Side-chain edits in a minibinder against a Thermoproteus acetyltransferase

The target is a GNAT family acetyltransferase from Thermoproteus, or possibly one domain of it.

Target sequence: MELDLVEITGLFEEIRRFYSYVSDESRYMRFLAAVRDPASVYKHLWSCGGRSFLVLEGRRPVAIVDVTPCGEEAEAGIVVADALQGRGYGTRIAEIFASLLPRLGFWRVKAEIYRENIKALALAKRMGAEIDCSTIVCVVRLQLATRSRAQGPLLAVI

Starting binder sequence: MTLLEMLEQLVDDYEDFHEEAVDSPRFTREEKKQIWSGFRMLNNGHRPFRKGDRSAVTLRMALDGLRILSRFNPTELARAAIGDLERRLA

Predicted structure:
């Protein structure tokens, strides 16, 4: 499974086109709100410095991933087209996104996941995230540990 | 008006407000983030409340959402719903 990311930040028609493959329930799981027009949410996200990427398998649209700066953290969102859910795309996309985020300058990821979204929470747990489900919305945080360690101790002993 | 009826109307009203606020020069970027956050909290209190959940966690979620939204767009209906929620949580 080889996936490519294409940035679609600011492209409202690409948002509307992709969300035609996304059910109301999947939209609620992505936004944690019932909204009439997904493009209005993306207008807000982009105005806050957010960036959005269409995920492609060959020429087939699979998902949208979103990253928004939130202090020192990246706030992340993923939505997979309904017809493609349950086929391992979410896991693969989360792995790719986790490797991308340090290159964008983020070493911590935050996501908010509806407590009933068992599959998304299971994925977060497998990736080693801290999960707080004290309310109906679970706050998930993942530390991305890709920084090189300093070479001090060995040299200091010598 | 029941609390359920108030919350259903308020979700509609504050969706309209959020959509208007996104492009408004009257709000900073940080204020727009707060408005969005409040709207999501309202939704996440309303959804379980509609399904019959009356727990303090659910009521607090809706109340906290409305308190945020009322700072930016106070309405008579929002004040009424806040009062009802506060009495239930007392």
């Amino acid at each position: 499974m080889e996936l490519d990311l294409v940035e679609i930040t600011g492209l409202f028609e690409e948002i509307r086109r992709f969300y035609s493959y996304v059910s109301d329930e999947s939209r609620y799981m992505r936004f944690l709100a019932a909204v009439r027009d997904p493009a209005s949410v993306y207008k807000h996200l982009w105005s806050c410095g957010g960036r959005s990427f269409l995920v492609l398998e060959g020429r087939r649209p699979v998902a949208i991933v979103d990253v928004t700066p939130c202090g020192e953290e990246a706030e992340a969102g993923i939505v997979v087209a309904d017809a493609l859910q349950g086929r391992g795309y979410g896991t693969r996309i989360a792995e790719i996104f986790a490797s991308l985020l340090p290159r964008l300058g983020f070493w911590r990821v935050k996501a908010e996941i509806y407590r009933e979204n068992i599959k998304a929470l299971a994925l977060a747990k497998r990736m080693g995230a801290e999960i707080d489900c004290s309310t109906i919305v679970c706050v998930v945080r993942l530390q991305l540990a890709t920084r090189s360690r300093a070479q001090g101790p060995l040299l200091a002993v010598i | 008006m029941t609390l359920l009826e108030m919350l259903e109307q308020l979700v509609d009203d504050y969706e309209d407000f959020h959509e208007e606020a996104v492009d408004s020069p009257r709000f900073t970027r940080e204020e727009k983030k707060q408005i969005w956050s409040g709207f999501r909290m309202l939704n996440n209190g309303h959804r379980p409340f509609r399904k019959g959940d009356r727990s303090a966690v659910t009521l607090r979620m809706a109340l906290d959402g409305l308190r945020i939204l009322s700072r930016f767009n106070p309405t008579e209906l929002a004040r009424a719903a806040i009062g009802d929620l506060e009495r239930r949580l007392a």

All structures and binding outcomes here are computed predictions, with no experimental measurements behind them.

Step 1 puts glutamate in place of Arg40, in the binder's second helix. Bearing this edit, the binder is predicted to bind far less strongly. Arg40 hydrogen bonds to the backbone of target Phe31, rests against Leu32 and forms a salt bridge with Glu112. The variant has no reliable docked position, plausibly because glutamate turns that attraction into a repulsion. The starting sequence remains the working design.

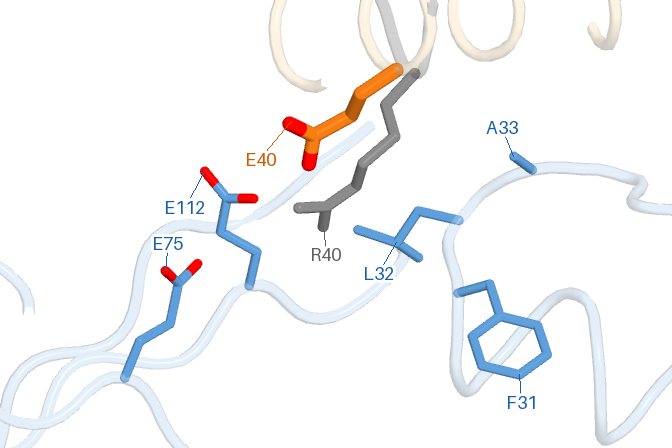
Glutamate (orange) in place of Arg40 (gray), overlaid on the earlier pose, with target residues including Phe31, Leu32 and Glu112 in blue. These views use one predicted model apiece and draw its polar contacts as dashes; the discussion ignores those that don't recur across predictions.

Step 2 is leucine in place of Lys33, also in the second helix. This edit weakens predicted affinity. Leucine keeps the lysine's contact with target Cys48 and adds one with His44, and binder His18 and Trp36 gain contacts too. However, binder Glu19 loses its salt bridge to target Arg36, and binder Asn44 its hydrogen bonds to target Tyr28 and Leu32. Those polar losses may outweigh the gains.

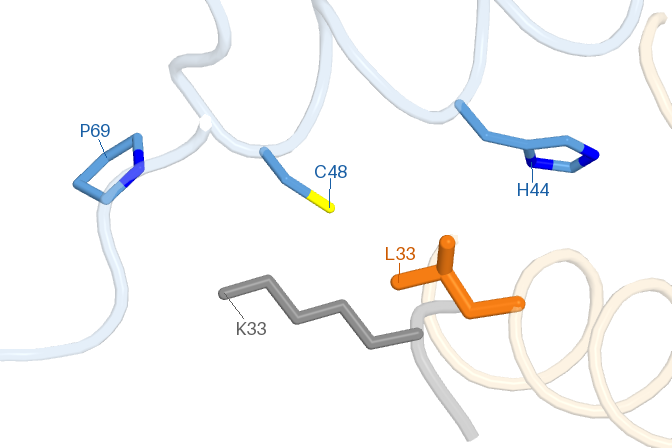
Leucine in place of Lys33, with target His44, Cys48 and Pro69.

Step 3 tries asparagine in place of Arg40. If the binder takes on this edit, its engagement with the target is expected to be severely impaired. Asparagine is neutral, yet again no dependable complex emerges. That suggests avoiding repulsion is not enough: the site seems to need arginine's reach and positive charge to pair with target Glu112.

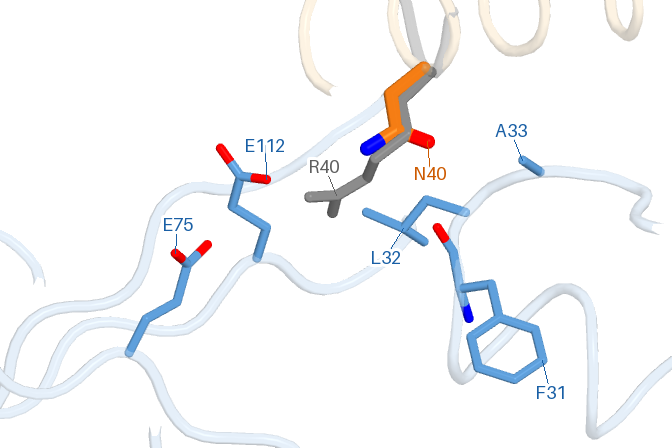
Asparagine in place of Arg40, overlaid on the earlier pose, with target Phe31, Leu32 and Glu112.

Step 4 puts threonine in place of Lys32, in the second helix. The computed binding call is a large loss. Lys32 only grazes target His44, so its contacts do not explain why the variant cannot be placed with confidence. Threonine's branched side chain is less comfortable in a helix, which could contribute.

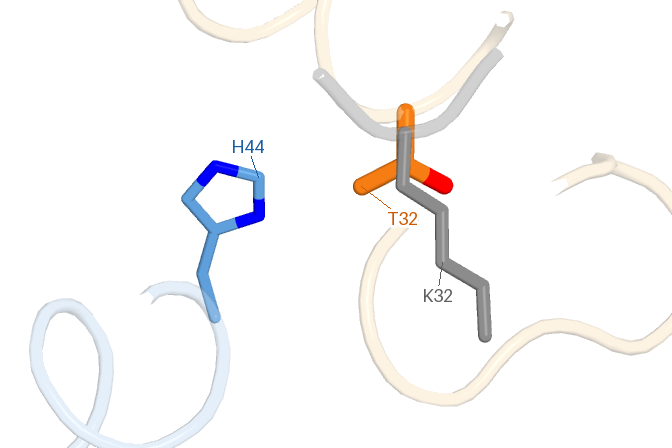
Threonine in place of Lys32, with target His44.

Step 5 is proline in place of Asp23, in the first helix. When this enters the working design, predicted binding is greatly weakened. Asp23 lies against target Lys43 and forms a salt bridge with it, whereas the variant has no convincing bound arrangement. Proline removes the charge and, lacking a backbone amide hydrogen, may also distort the helix.

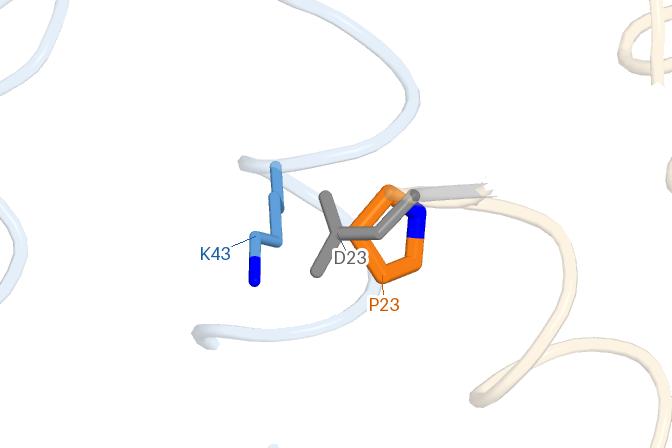
Proline in place of Asp23, overlaid on the earlier pose, with target Lys43.

Step 6 puts phenylalanine in place of Arg47, in the second helix. With this edit, the binder is modelled as binding much less strongly. The ring keeps contact with target Tyr28 and adds Tyr114, but cannot replace arginine's salt bridge to target Glu25. Binder Glu19, Trp36 and Asn43 also lose contacts. Aromatic packing appears to be a poor trade for the charge pair.

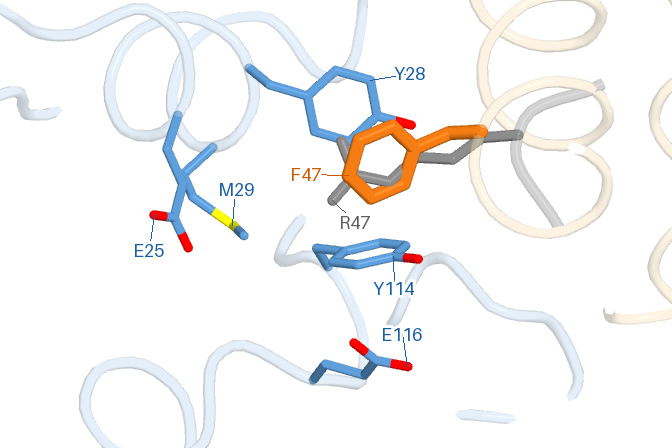
Phenylalanine in place of Arg47, with target Glu25, Tyr28 and Tyr114.

Step 7 tries phenylalanine in place of Trp36, in the second helix. If the binder adopts it, predicted engagement drops sharply. Tryptophan spans target Val35, Val41 and His44, while the variant's position on the target is uncertain. The smaller ring probably cannot cover the same patch.

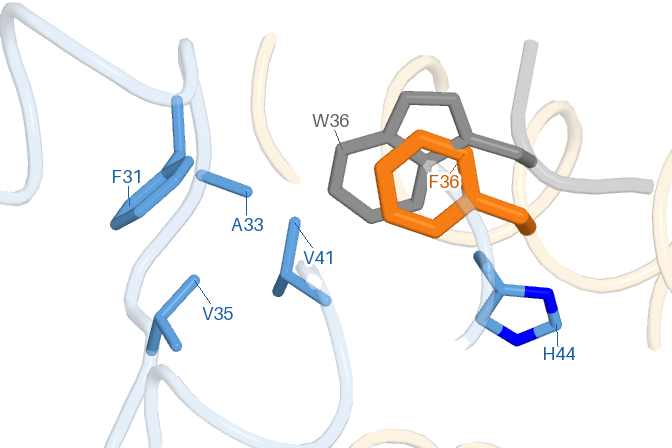
Phenylalanine in place of Trp36, with target Val35, Val41 and His44.

Step 8 is serine in place of His18, in the first helix. The prediction for binding is a heavy loss. Binder His18 leans on target His44, and with serine there is no trustworthy docking. Serine is likely too short to supply the surface that the ring offers.

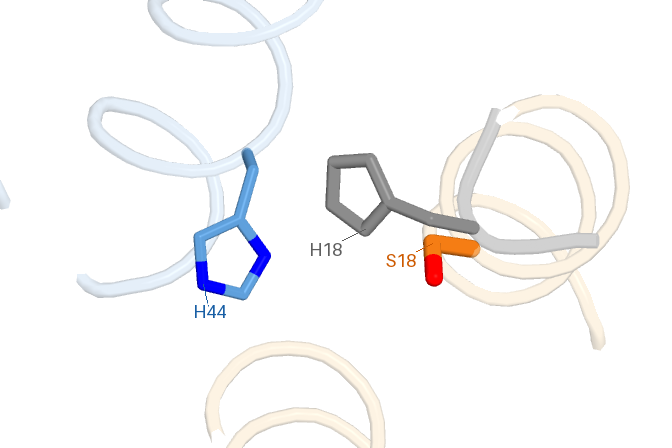
Serine in place of His18, with target His44.

Step 9 puts glutamate in place of Asp16, in the first helix. Once it is introduced, modelled binding is far weaker. Aspartate forms a salt bridge with target Arg36, which glutamate only brushes despite having the same charge. Binder Glu19 loses its bridge to that arginine too, and binder Arg29 and Trp36 lose some packing. The extra methylene seems to misplace the carboxylate.

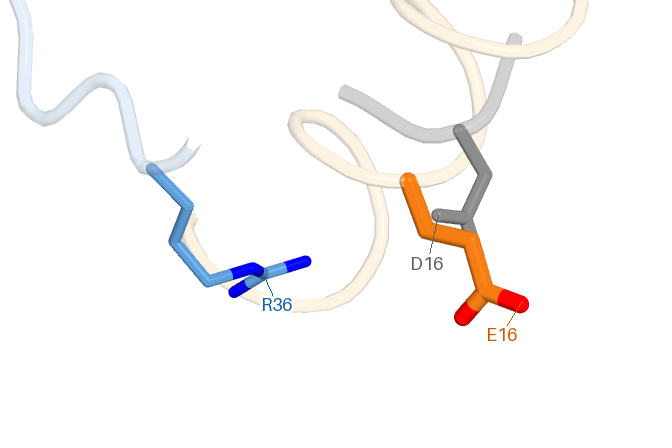
Glutamate in place of Asp16, with target Arg36.

Step 10 is serine in place of Asn43, in the second helix. Carrying it, the binder is predicted to bind less strongly. Serine retains the backbone hydrogen bond to target Tyr28 and the contact with Ala33, but loses the hydrogen bond to the Ala34 backbone, probably for lack of reach. Elsewhere, binder Asn44 gains a backbone hydrogen bond to target Tyr28, and binder Met61 slips off target Thr135.

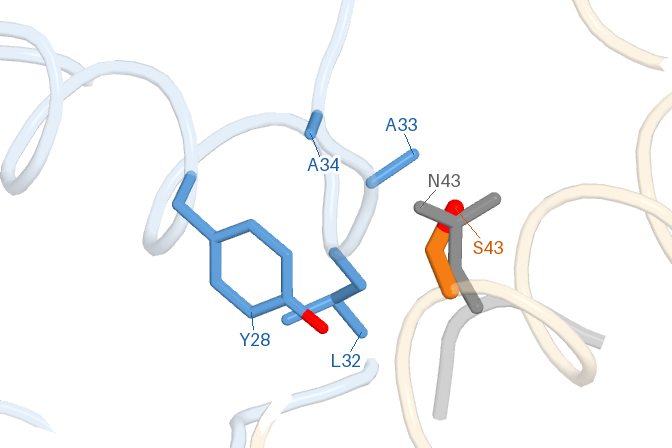
Serine in place of Asn43, with target Tyr28, Ala33 and Ala34.

Step 11 tries tyrosine in place of Arg29, early in the second helix. This edit greatly weakens predicted affinity. Arginine hydrogen bonds to the backbone of target Ser47 and touches Cys48. The tyrosine variant yields no reliable complex to inspect, though a bulky, rigid ring may fit poorly here.

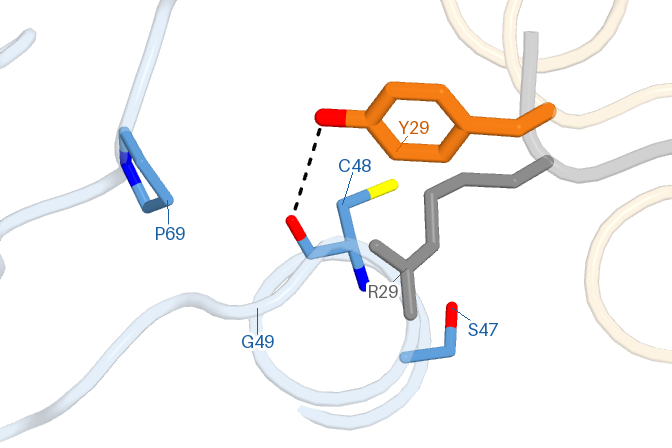
Tyrosine in place of Arg29, with target Ser47 and Cys48.

Step 12 puts alanine in place of Phe39, in the second helix. If the binder takes this on, its engagement is expected to suffer badly. The ring covers Ala33 in a target loop, and without it the bound position becomes doubtful. A methyl group presumably leaves too little hydrophobic surface.

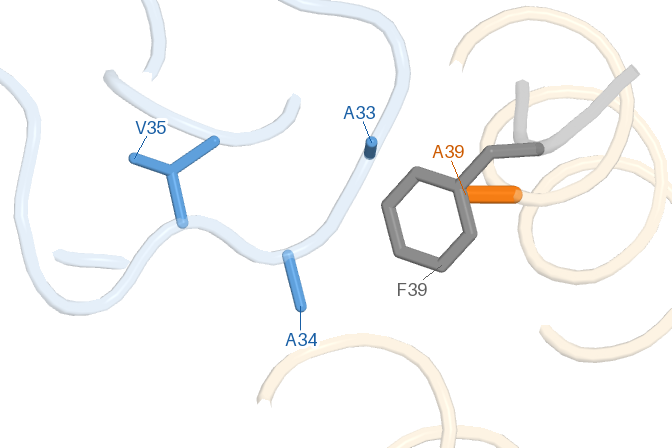
Alanine in place of Phe39, with target Ala33, Ala34 and Val35.

Step 13 is isoleucine in place of Arg29. The computed binding call is a large gain. Isoleucine keeps the contact with target Cys48 and gives up the hydrogen bond to Ser47, so losing that bond is unlikely to explain the tyrosine result by itself. Binder Asn44, Pro48 and Val57 also lose contacts, and the contacts do not account for the gain. A compact aliphatic group may simply fit better than arginine or tyrosine. Ile29 joins the working design.

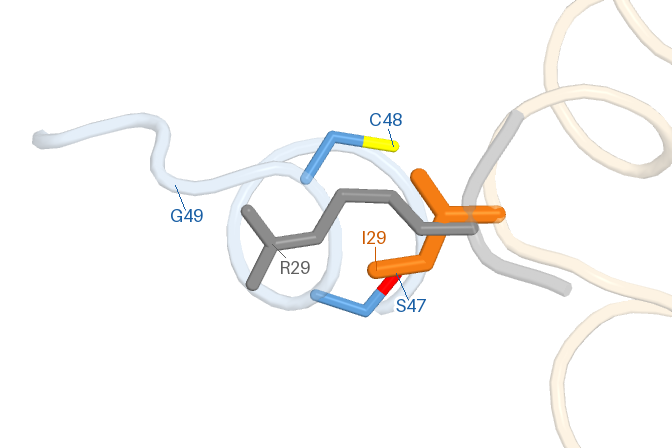
Isoleucine in place of Arg29, with target Ser47, Cys48 and Gly49.

Step 14 again puts glutamate in place of Arg40, now alongside Ile29. When it is introduced into this working design, predicted binding is greatly weakened. Arg40 still engages target Phe31, Leu32 and Glu112, and the glutamate variant again lacks a credible docking. Ile29 apparently cannot compensate for the reversed charge.

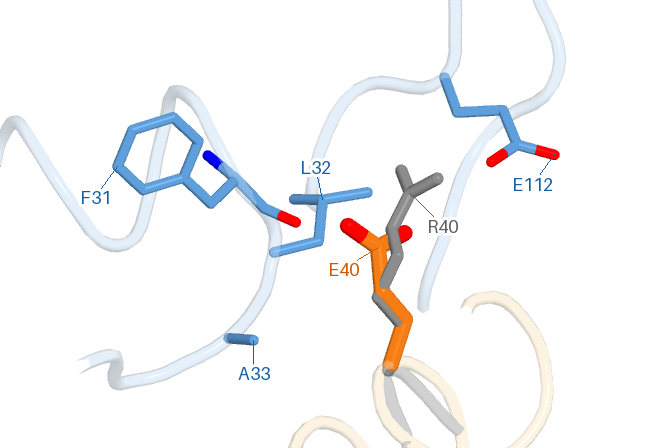
Glutamate in place of Arg40, overlaid on the earlier pose, with target Phe31, Leu32, Ala33 and Glu112.

Step 15 tries tryptophan in place of Glu15, in the first helix. Bearing this edit, the binder is predicted to bind more strongly. Glutamate's salt bridge and hydrogen bond to target Arg36 go, but tryptophan keeps the packing against Val35 and Arg36 and extends it to Asp37 and Val41. Binder His18 trades its contact with target His44 for a hydrogen bond to Ser40, and binder Asn44 regains its bond to the target Leu32 backbone. Meanwhile, binder Trp36 loses contact with target Val35, and binder Glu19 loses its salt bridge and sits near the like charge of target Asp37. The broader packing plausibly outweighs these costs. Trp15 is carried forward with Ile29.

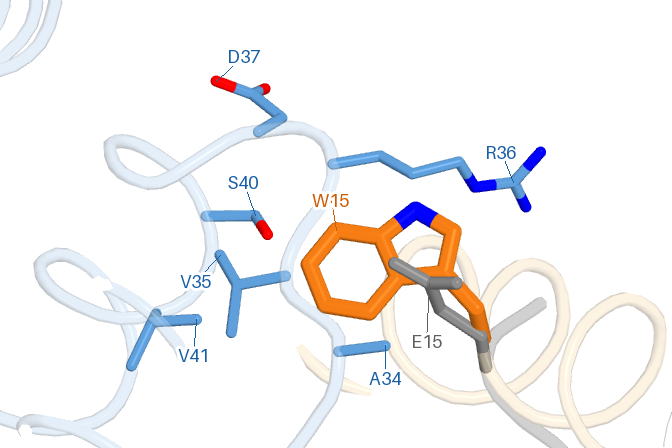
Tryptophan in place of Glu15, with target Val35, Arg36, Asp37 and Val41.

Step 16 puts tyrosine in place of Met61, in the third helix. This edit leaves predicted affinity about as it is. Methionine only skims target Thr135 and Ile136 in the working design, whereas tyrosine sits against both and hydrogen bonds to Thr135. Binder Asn44 loses its bond to the target Leu32 backbone, which may cancel the benefit. Met61 stays.

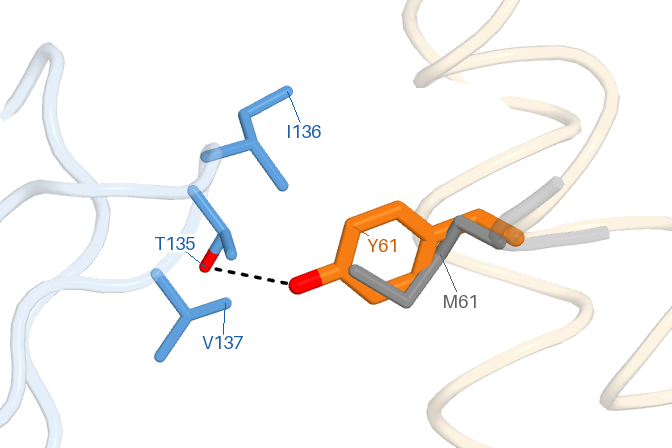
Tyrosine in place of Met61, with target Thr135, Ile136 and Val137.

The best design overall has tryptophan in place of Glu15 and isoleucine in place of Arg29. It is predicted to bind far better than the start, and its interface is modelled with confidence.

Final binder sequence: MTLLEMLEQLVDDYWDFHEEAVDSPRFTIEEKKQIWSGFRMLNNGHRPFRKGDRSAVTLRMALDGLRILSRFNPTELARAAIGDLERRLA

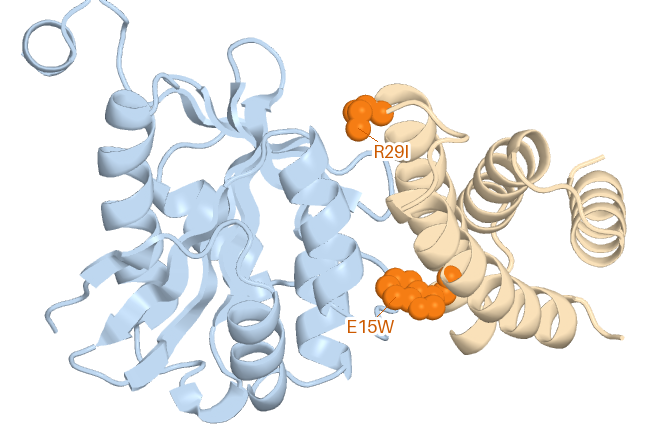
The whole final complex, with the target pale blue, the binder pale orange, and binder Trp15 and Ile29 as orange spheres.

The predictions favor a binder whose first two helices carry the interface, with accurately placed charges. Binder Arg40 and Arg47 pair with target Glu112 and Glu25, while binder Asp16 and Asp23 pair with target Arg36 and Lys43. Binder Asn43 and Asn44 supply amides that hydrogen bond to the target loop at Ala34 and Leu32, although position 44 is never edited.

They also favor large rings at binder positions 15, 36 and 39, covering the target surface from Ala33 to His44, along with histidine at 18 and the existing lysines at 32 and 33. At binder position 29, isoleucine does best among the residues tried, even though it makes no clear target contact in the final complex.

The edits to avoid, by these predictions, are removing or reversing the charge at binder positions 40 and 47, lengthening Asp16, shrinking His18, Trp36, Phe39 or Asn43, and placing proline at 23 or tyrosine at 29. Added contacts alone are a poor guide, since new packing at one position can come with lost polar bonds elsewhere.